Substitutions in an antibody Fv against a DUF5329 protein

The target is a DUF5329 domain-containing protein from Alteromonadales.

Target sequence: MKITKAFMLCMILFPLSTVAQMSSEINHLLDYVEQSGCQYERNGSFHSAIDARAHITKKYKYYQDDIESTEDFIMYAASKSALSGKYYKIHCEGQNVVRSKDWLMIELNRFRQKLLSL

Starting Fv, numbered sequentially along each chain: VH: EVQLVQSGAEVKKPGESLKISCKGSGYTFTKAYIGWVRQMPGKGLEWMGDIYLKRSRITYSEKFKVQVTISADKSISTAYLQWSSLKASDTAMYYCARHFRSPSEPEQGGFDYWGQGTLVTVSS VL: DIVMTQTPLSLSVTPGQPASISCRSSQSVDDDDGLSTVHWYLQKPGQSPQLLIYKISNRFSGVPDRFSGSGSGTDFTLKISRVEAEDVGVYYCSQEYDHLNTFGQGTKVEIK

The predicted pose of the binder on its target:
Amino acid sequence: MKITKAFMLCMILFPLSTVAQMSSEINHLLDYVEQSGCQYERNGSFHSAIDARAHITKKYKYYQDDIESTEDFIMYAASKSALSGKYYKIHCEGQNVVRSKDWLMIELNRFRQKLLSL
Amino acid sequence: EVQLVQSGAEVKKPGESLKISCKGSGYTFTKAYIGWVRQMPGKGLEWMGDIYLKRSRITYSEKFKVQVTISADKSISTAYLQWSSLKASDTAMYYCARHFRSPSEPEQGGFDYWGQGTLVTVSS
Amino acid sequence: DIVMTQTPLSLSVTPGQPASISCRSSQSVDDDDGLSTVHWYLQKPGQSPQLLIYKISNRFSGVPDRFSGSGSGTDFTLKISRVEAEDVGVYYCSQEYDHLNTFGQGTKVEIK
């Protein structure tokens, strides 16, 4: 009973939801960037939230063959310059400057917790 | 150590088919692109296309997309360049090269390791 | 298609003297886009090409520090601070753009 039910539950939660879940999570994070109203710092230059979304989307398409998880998306498309290696930073009014990587990981975790509560 | 070993020189007649090979070793074959580069006698380098082995994604130069077929066999770590009907103008040296673009190693780039080349001679 | 234009196409250098090779691309490089960058290769006589400089300015493993790369936008330069006999061959720039690659015509460097 225990082994059979555990296997069934794991199979339901894991395989099919992983692909659809990743797409949903990536779209959520892109929307989160665009709707933030924050400034996106790349190599010392500042960019609007709309420009940041566009840039991350270009890098996502470029790296899509390497991306197997939402964490990969954050690391490869939204974390640092491929040329300089410098981390992108987020400047939100009234908040400390943080790395884009950390900022998006926090939101990803929040989004996942919300889905589990449904 | 990373190595790319190509198949030997070929002497062919116009209209014949040909498939040349490039076998990789010393690295995870599926984590890199294998590109094909033509060098006509006395000429420069021309990128023909590449294949990303992890996804079997093939990209061709516009010039070459109807002239050649790029493929791979991941089970033997081998990439291929193939013609269905050779022309005398296909006489050239053909190199394979590893293009390292992996996001997990962002401090690398370009065609970092090259095969020894395969000389293809097409004459009547 | 991207066009990479090298100048000069041929260069004769006295040993120990500097050399400079220019490469101009038809499409500008965005320095943090990840879609586009420039590399430099050397093909020594009778040998396969070898990577010298990747991503504009990074020396590949084992490349002597007399080789340096620089540039931005459409204009890129390879410099050899002191040319040695083993540096003879044909130098190629290339632009990588969204999995596409384009080589320049090559610059033949000779000792004289």
């Amino acid at each position: 009973m225990k082994i059979t039910k555990a296997f069934m539950l794991c199979m339901i939660l894991f395989p099919l939801s992983t692909v659809a879940q990743m797409s949903s999570e990536i779209n959520h994070l892109l929307d989160y960037v665009e709707q933030s109203g924050c400034q996106y710092e790349r190599n010392g230059s500042f960019h609007s939230a709309i420009d940041a979304r566009a840039h991350i989307t270009k890098k996502y398409k470029y790296y899509q063959d390497d991306i197997e998880s939402t964490e990969d998306f954050i690391m490869y498309a939204a974390s640092k310059s491929a040329l300089s290696g410098k981390y992108y930073k987020i400047h939100c009014e009234g908040q400390n400057v943080v790395r884009s990587k950390d900022w998006l990981m926090i939101e990803l975790n929040r989004f996942r917790q919300k889905l589990l509560s449904l | 150590e990373v190595q790319l070993v190509q198949s030997g020189a070929e002497v062919k007649k116009p209209g014949e088919s040909l498939k040349i090979s490039c076998k990789g070793s010393g690295y995870t074959f599926t984590k890199a692109y294998i590109g094909w580069v033509r060098q006509m006698p006395g000429k420069g380098l021309e990128w023909m296309g590449d294949i990303y082995l992890k996804r079997s994604r093939i990209t061709y130069s516009e010039k070459f997309k109807v002239q050649v077929t790029i493929s791979a066999d991941k089970s033997i770590s081998t990439a291929y360049l193939q013609w269905s009907s050779l022309k005398a103008s296909d006489t050239a040296m053909y190199y394979c090269a590893r293009h390292f673009r992996s996001p997990s190693e962002p401090e690398q780039g370009g065609f970092d390791y090259w095969g020894q080349g395969t000389l293809v001679t097409v004459s009547s | 298609d991207i066009v990479m234009t090298q100048t000069p196409l041929s260069l004769s250098v006295t040993p120990g003297q500097p050399a400079s090779i220019s490469c101009r691309s038809s499409q500008s490089v965005d320095d943090d886009d990840g879609l586009s960058t420039v590399h430099w290769y050397l093909q020594k006589p009778g040998q396969s090409p070898q990577l010298l400089i990747y991503k504009i300015s990074n020396r590949f493993s084992g490349v002597p520090d007399r080789f340096s790369g620089s540039g931005s936008g459409t204009d890129f330069t390879l410099k050899i601070s002191r040319v040695e006999a083993e540096d003879v061959g044909v130098y190629y720039c290339s632009q990588e753009y969204d999995h596409l690659n384009t080589f320049g015509q090559g610059t033949k460097v000779e000792i004289k």

Every structure and effect described here rests on computational prediction, not on measurement.

1. Light-chain Asp31→Glu lengthens a CDR-L1 residue that has no stable target contact. The substitution is predicted to be harmless, and the starting design remains the parent. Glutamate only grazes target Leu83, so the same charge on a longer arm apparently adds little.

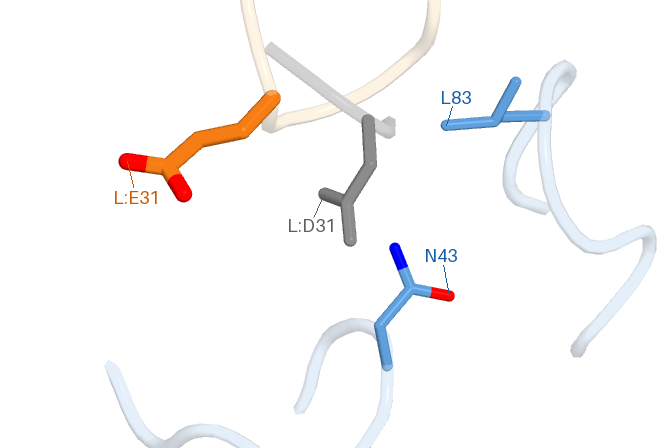
Light-chain Asp31→Glu, with the old side chain gray, the new one orange, and target Asn43 and Leu83 blue. In every panel, a dashed line is a polar contact in that particular model; the description keeps to bonds found in a majority of the models.

2. Heavy-chain Ala32→Tyr, Tyr52→Phe and Arg55→Ser join light-chain Asp31→Glu. Only the two CDR-H2 residues engage the target: Tyr52 contacts its Asp65 and Asp66, and Arg55 its Asp65 and Glu68. The combination is predicted to be harmful. No reliable pose emerges, but the light-chain substitution is tolerated alone, which points toward the heavy chain.

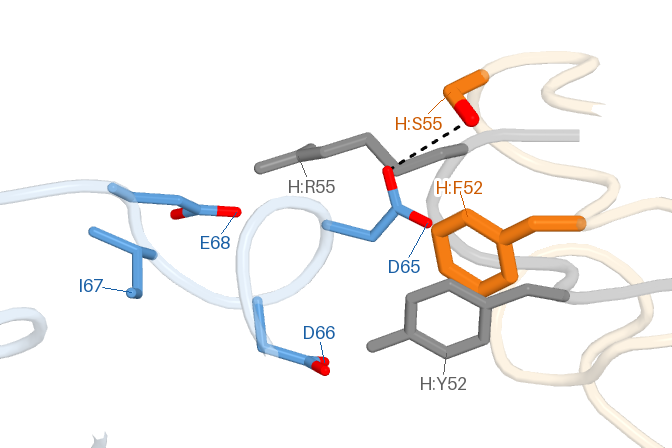
Heavy-chain Arg55→Ser and Tyr52→Phe with target Asp65, Asp66 and Glu68.

3. Heavy-chain Arg55→Ile accompanies Pro103→Thr, Ser104→Asp and Pro106→Met in CDR-H3. The arginine pairs with target Glu68, the first proline rests against target Tyr63, Asp66 and Tyr76, and the others contribute little contact. This set is predicted to be very harmful. Its placement is uncertain; losing two prolines may loosen the loop, and added negative charge may suit this acidic surface poorly.

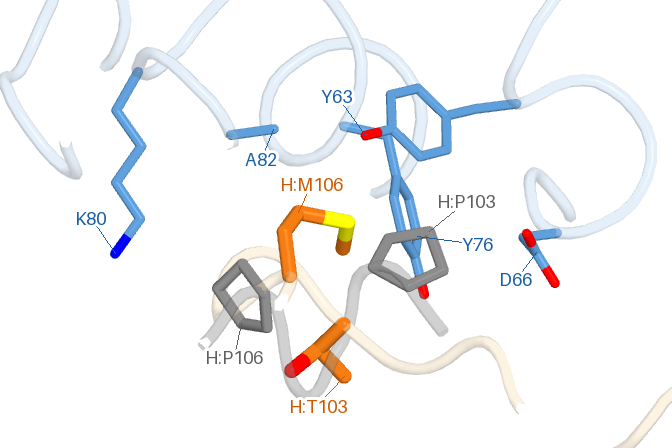
Heavy-chain Pro103→Thr and Pro106→Met with target Tyr63, Asp66, Tyr76 and Ala82.

4. The light chain receives Asp31→Gly, Asp32→Pro, Leu35→Ile and Asp98→Met. Its Asp32 forms a salt bridge with target Arg42 and its Leu35 lies against target Tyr62; the other two lack steady partners. The predicted effect is harmful. Without a dependable pose, a distorted CDR-L1 backbone is only a possible cause.

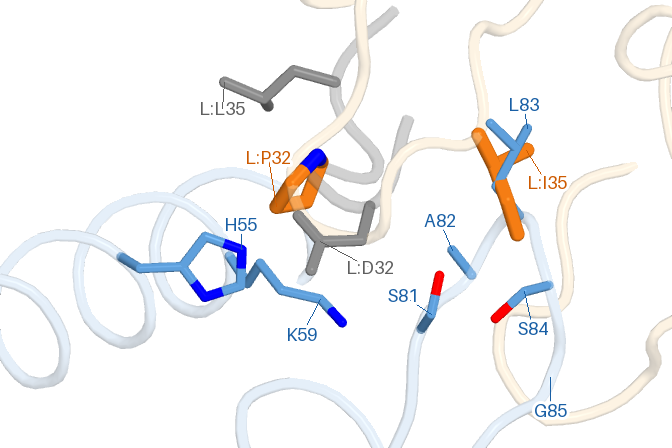
Light-chain Asp32→Pro and Leu35→Ile, overlaid on the parent's pose, with target His55, Lys59 and Leu83.

5. This candidate combines heavy-chain Arg57→Asn and Ser104→Val with light-chain Asp33→Val and Thr37→Trp. Of the original residues, only the arginine makes firm contact, a salt bridge to target Asp65. Together they are predicted to be very harmful. Losing that bridge may contribute, but the complex is too uncertain to tell.

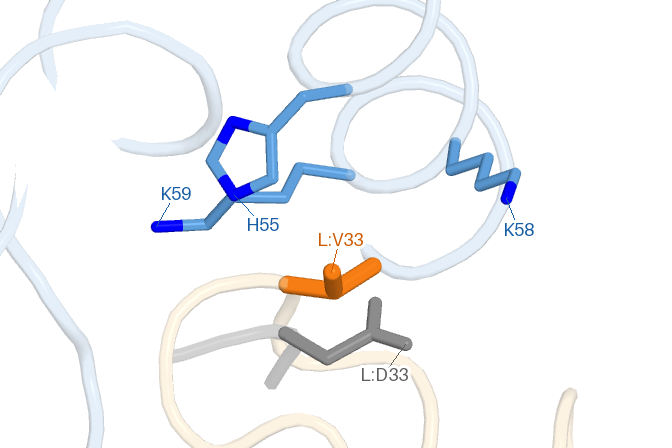
Light-chain Asp33→Val with target His55, Lys58 and Lys59.

6. Heavy-chain Lys54→Tyr and Arg55→Asn replace both partners of target Glu68. Light-chain Leu35→Trp enlarges a neighbor of target Tyr62, and light-chain Lys55→Leu alters an unengaged residue. The result is predicted to be severely harmful. No clear pose forms, perhaps because both charge pairs disappear or the tryptophan crowds the interface.

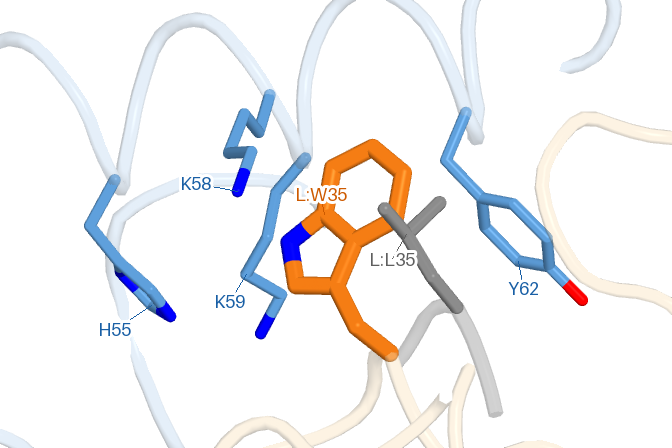
Light-chain Leu35→Trp with target His55, Lys58, Lys59 and Tyr62.

7. Heavy-chain Arg55→Thr alone replaces the arginine that bridges to target Glu68 and hydrogen-bonds to the backbone of target Asp65. It is predicted to be harmless, and the parent stays. Threonine still touches that aspartate, while heavy-chain Arg101 gains a hydrogen bond to target Tyr62. The bridge seems dispensable, possibly because heavy-chain Lys54 also serves target Glu68.

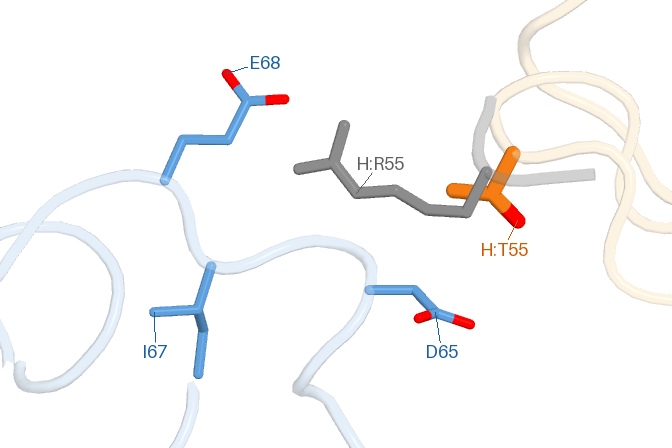
Heavy-chain Arg55→Thr with target Asp65, Ile67 and Glu68.

8. Heavy-chain Lys54→Tyr and light-chain Asp32→Leu replace the partners of target Glu68 and Arg42, respectively. Light-chain Glu96→Tyr and His99→Ile change CDR-L3 beside target Tyr62, which the glutamate grazes and the histidine holds by packing and a backbone hydrogen bond. The predicted effect is neutral, and nothing is kept. All three new light-chain residues lean on target Tyr62, so nonpolar packing may offset the lost polar bonds.

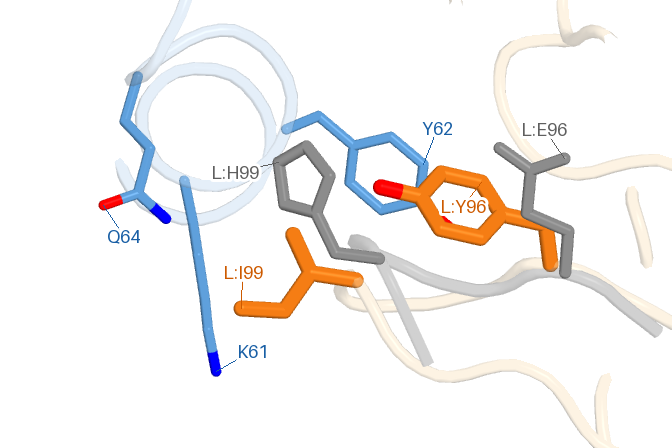
Light-chain His99→Ile and Glu96→Tyr with target Lys61, Tyr62 and Gln64, the parent overlaid on the candidate's pose.

9. Light-chain Asp98→Asn removes a charge from a CDR-L3 residue without a stable partner. Predicted to be harmless, it leaves the parent in place. Asparagine merely brushes target Tyr62, suggesting that this charge matters little.

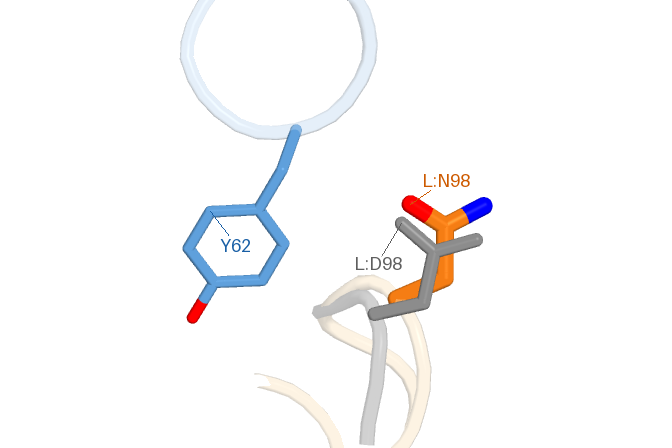
Light-chain Asp98→Asn with target Tyr62.

10. Heavy-chain Tyr52→His, Ser104→Arg and Glu107→Gly come with light-chain Asp33→Thr. The tyrosine contacts target Asp65 and Asp66, the aspartate skims target His55 and Lys59, and the other two are unengaged. The set is predicted to be very helpful, and this candidate becomes the parent. Heavy-chain Arg104 forms a salt bridge with target Asp72 and both packs against and hydrogen-bonds to target Tyr76. The histidine keeps contact with target Asp65, while the glycine and threonine touch little. Heavy-chain Ser102 gains a hydrogen bond to target Tyr76, although heavy-chain Arg55 loses its salt bridge. Adding arginine and removing two acids plausibly suits the target's acidic patch, but no substitution can be credited alone.

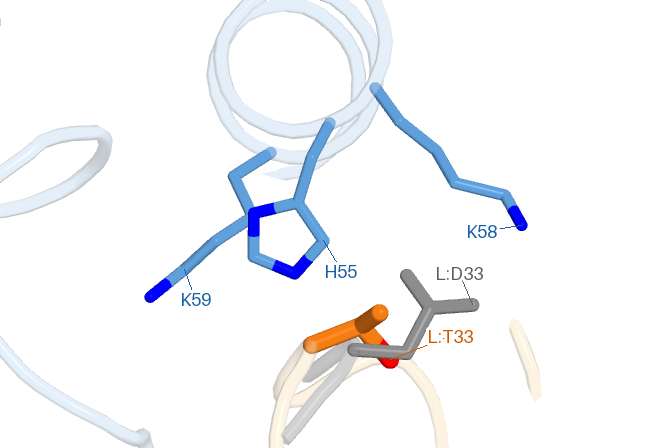
Light-chain Asp33→Thr with target His55, Lys58 and Lys59.

11. Heavy-chain Ser102→Pro replaces the CDR-H3 serine that touches target Asp66 and hydrogen-bonds to target Tyr76. It is predicted to be very harmful. Proline only skims those residues, and light-chain bonds to target Tyr88 and Ala82 disappear. Lacking both a hydroxyl and a backbone NH, proline probably sacrifices the bond and reshapes the loop.

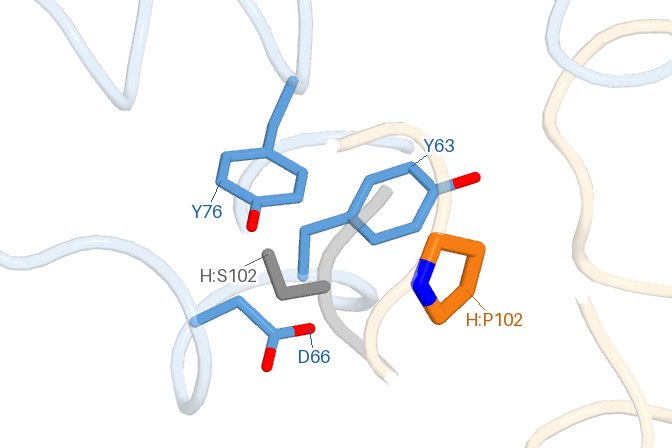
Heavy-chain Ser102→Pro with target Tyr63, Asp66 and Tyr76.

12. Heavy-chain Gln108→Ile changes a CDR-H3 residue in light contact with target Tyr63. A strongly harmful effect is predicted. Isoleucine finds no partner, heavy-chain Arg101 leaves target Tyr63, and light-chain Asp31 leaves target Ser81 and Leu83. The faint original contact cannot explain so much; the branched side chain may shift the loop.

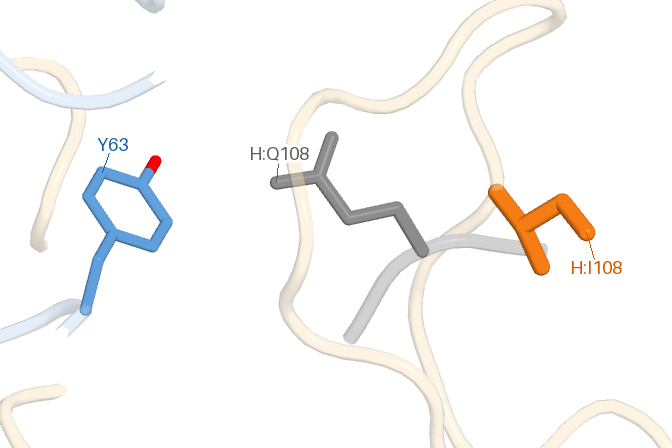
Heavy-chain Gln108→Ile with target Tyr63.

13. Heavy-chain His52→Gly removes a side chain resting on target Asp65. Alongside it, light-chain Asp31→Ile, Asp32→Pro and Thr37→Gln alter CDR-L1, where the aspartates bond to target Ser81, Arg42, His55 and Tyr88 and the threonine brushes target Leu83. The group is predicted to be very harmful. The pose is unresolved, though loss of this polar network is a plausible cause.

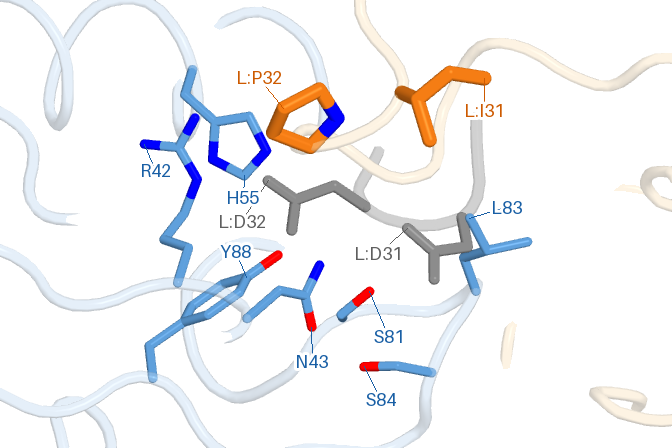
Light-chain Asp32→Pro and Asp31→Ile with target Arg42, His55, Ser81, Leu83 and Tyr88.

14. Heavy-chain His99→Leu changes a residue at the start of CDR-H3 with no lasting target contact. It is predicted to be helpful and passes into the new parent. Leucine also stays clear of the target, while light-chain Asp31 gains a hydrogen bond to target Asn43 and heavy-chain Arg101 loses some contact with target Tyr62 and Tyr63. These contacts do not explain the gain, which may come from better support of the loop.

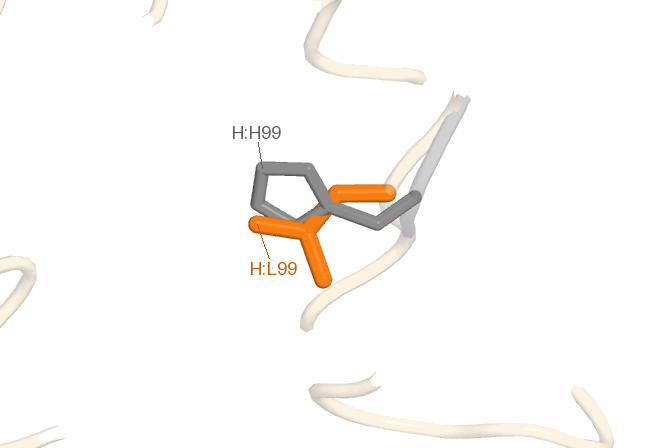
Heavy-chain His99→Leu, with no target residue near enough to draw.

15. Heavy-chain Lys54→Gly, Arg55→Ser and Ser102→Pro replace residues bonded to target Glu68, Asp65 and Tyr76, respectively. Light-chain Asp31→Ala replaces one now hydrogen-bonded to target Asn43, Leu83 and Ser84. The combination is predicted to be very harmful. The new serine bonds to target Asp65, but glycine loses the salt bridge, proline makes only faint contact, and alanine retains packing alone. The proline, damaging by itself in candidate 11, could account for much of this.

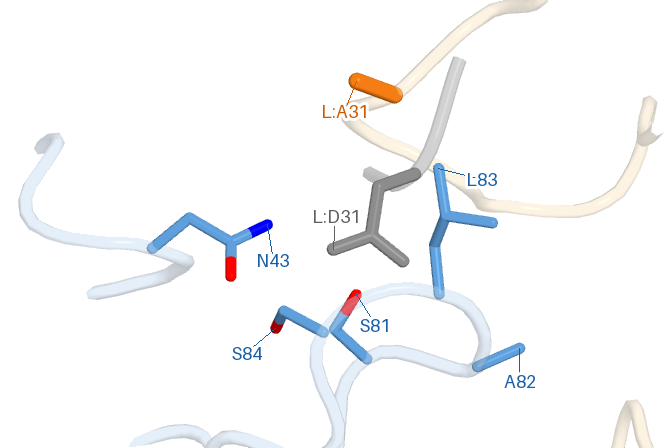
Light-chain Asp31→Ala with target Asn43, Leu83 and Ser84.

16. Heavy-chain Tyr33→Trp, in CDR-H1, accompanies light-chain Asp31→Arg, Thr37→Arg and Ile56→Val. The tyrosine hydrogen-bonds to target Asp65, the aspartate to target Asn43, Leu83 and Ser84, and the other two graze target Leu83. These substitutions are predicted to be harmful. Tryptophan bonds to target Asp66 and light-chain Arg37 to target Tyr63, but light-chain Arg31 scarcely reaches target Asn43, and heavy-chain Gln108 loses its bond to target Tyr63. The new contacts apparently fail to repay those lost.

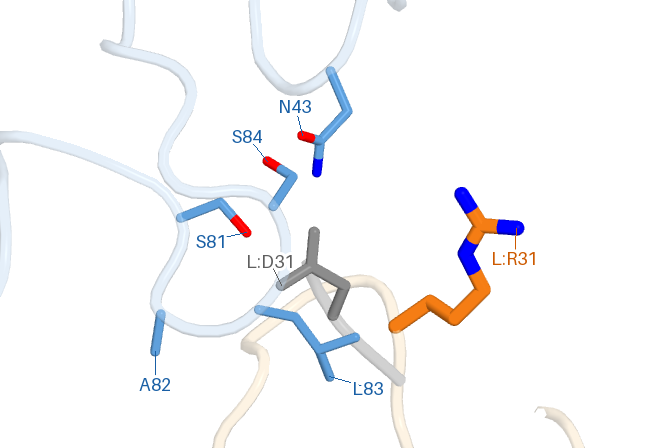
Light-chain Asp31→Arg with target Asn43, Leu83 and Ser84.

Candidate 14 is the best design overall, with a confidently modelled interface predicted to be far better than the starting one. It carries heavy-chain Tyr52→His, His99→Leu, Ser104→Arg and Glu107→Gly, plus light-chain Asp33→Thr.

Final sequence: VH: EVQLVQSGAEVKKPGESLKISCKGSGYTFTKAYIGWVRQMPGKGLEWMGDIHLKRSRITYSEKFKVQVTISADKSISTAYLQWSSLKASDTAMYYCARLFRSPREPGQGGFDYWGQGTLVTVSS VL: DIVMTQTPLSLSVTPGQPASISCRSSQSVDDDTGLSTVHWYLQKPGQSPQLLIYKISNRFSGVPDRFSGSGSGTDFTLKISRVEAEDVGVYYCSQEYDHLNTFGQGTKVEIK

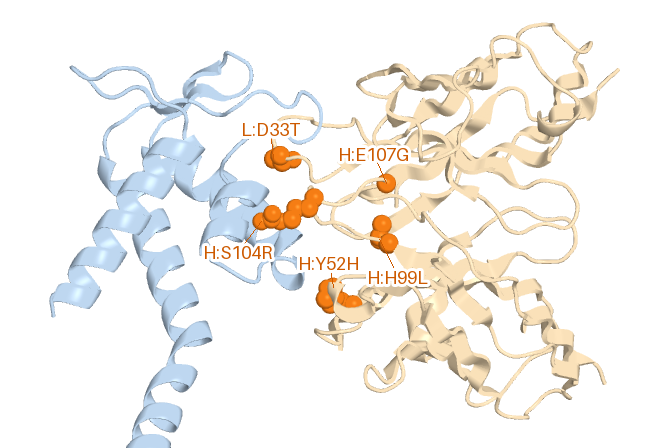
The final complex, with the target pale blue, the binder pale orange, and side chains that differ from the start as orange spheres.

The predictions favor a heavy chain that meets the target's acids with positive charges and hydrogen-bond donors: Tyr33 and Arg57 at target Asp65, Lys54 at target Glu68, and Arg104 at target Asp72. Target Tyr63 and Tyr76 are suited by a small polar residue at heavy-chain position 102, proline at 103 and glutamine at 108. Leucine is preferred to histidine at heavy-chain position 99, despite making no stable contact.

In the light chain, they favor Asp31 for hydrogen bonds around target Asn43 and Ser84, Asp32 opposite target Arg42, and Leu35, Glu96 and His99 around target Tyr62. More nonpolar packing near that tyrosine is tolerated without predicted gain. The clearest things to avoid are proline at heavy-chain position 102 and isoleucine at 108. Combinations that strip both heavy-chain Lys54 and Arg55, or both light-chain Asp31 and Asp32, are also disfavored, though their individual contributions remain uncertain.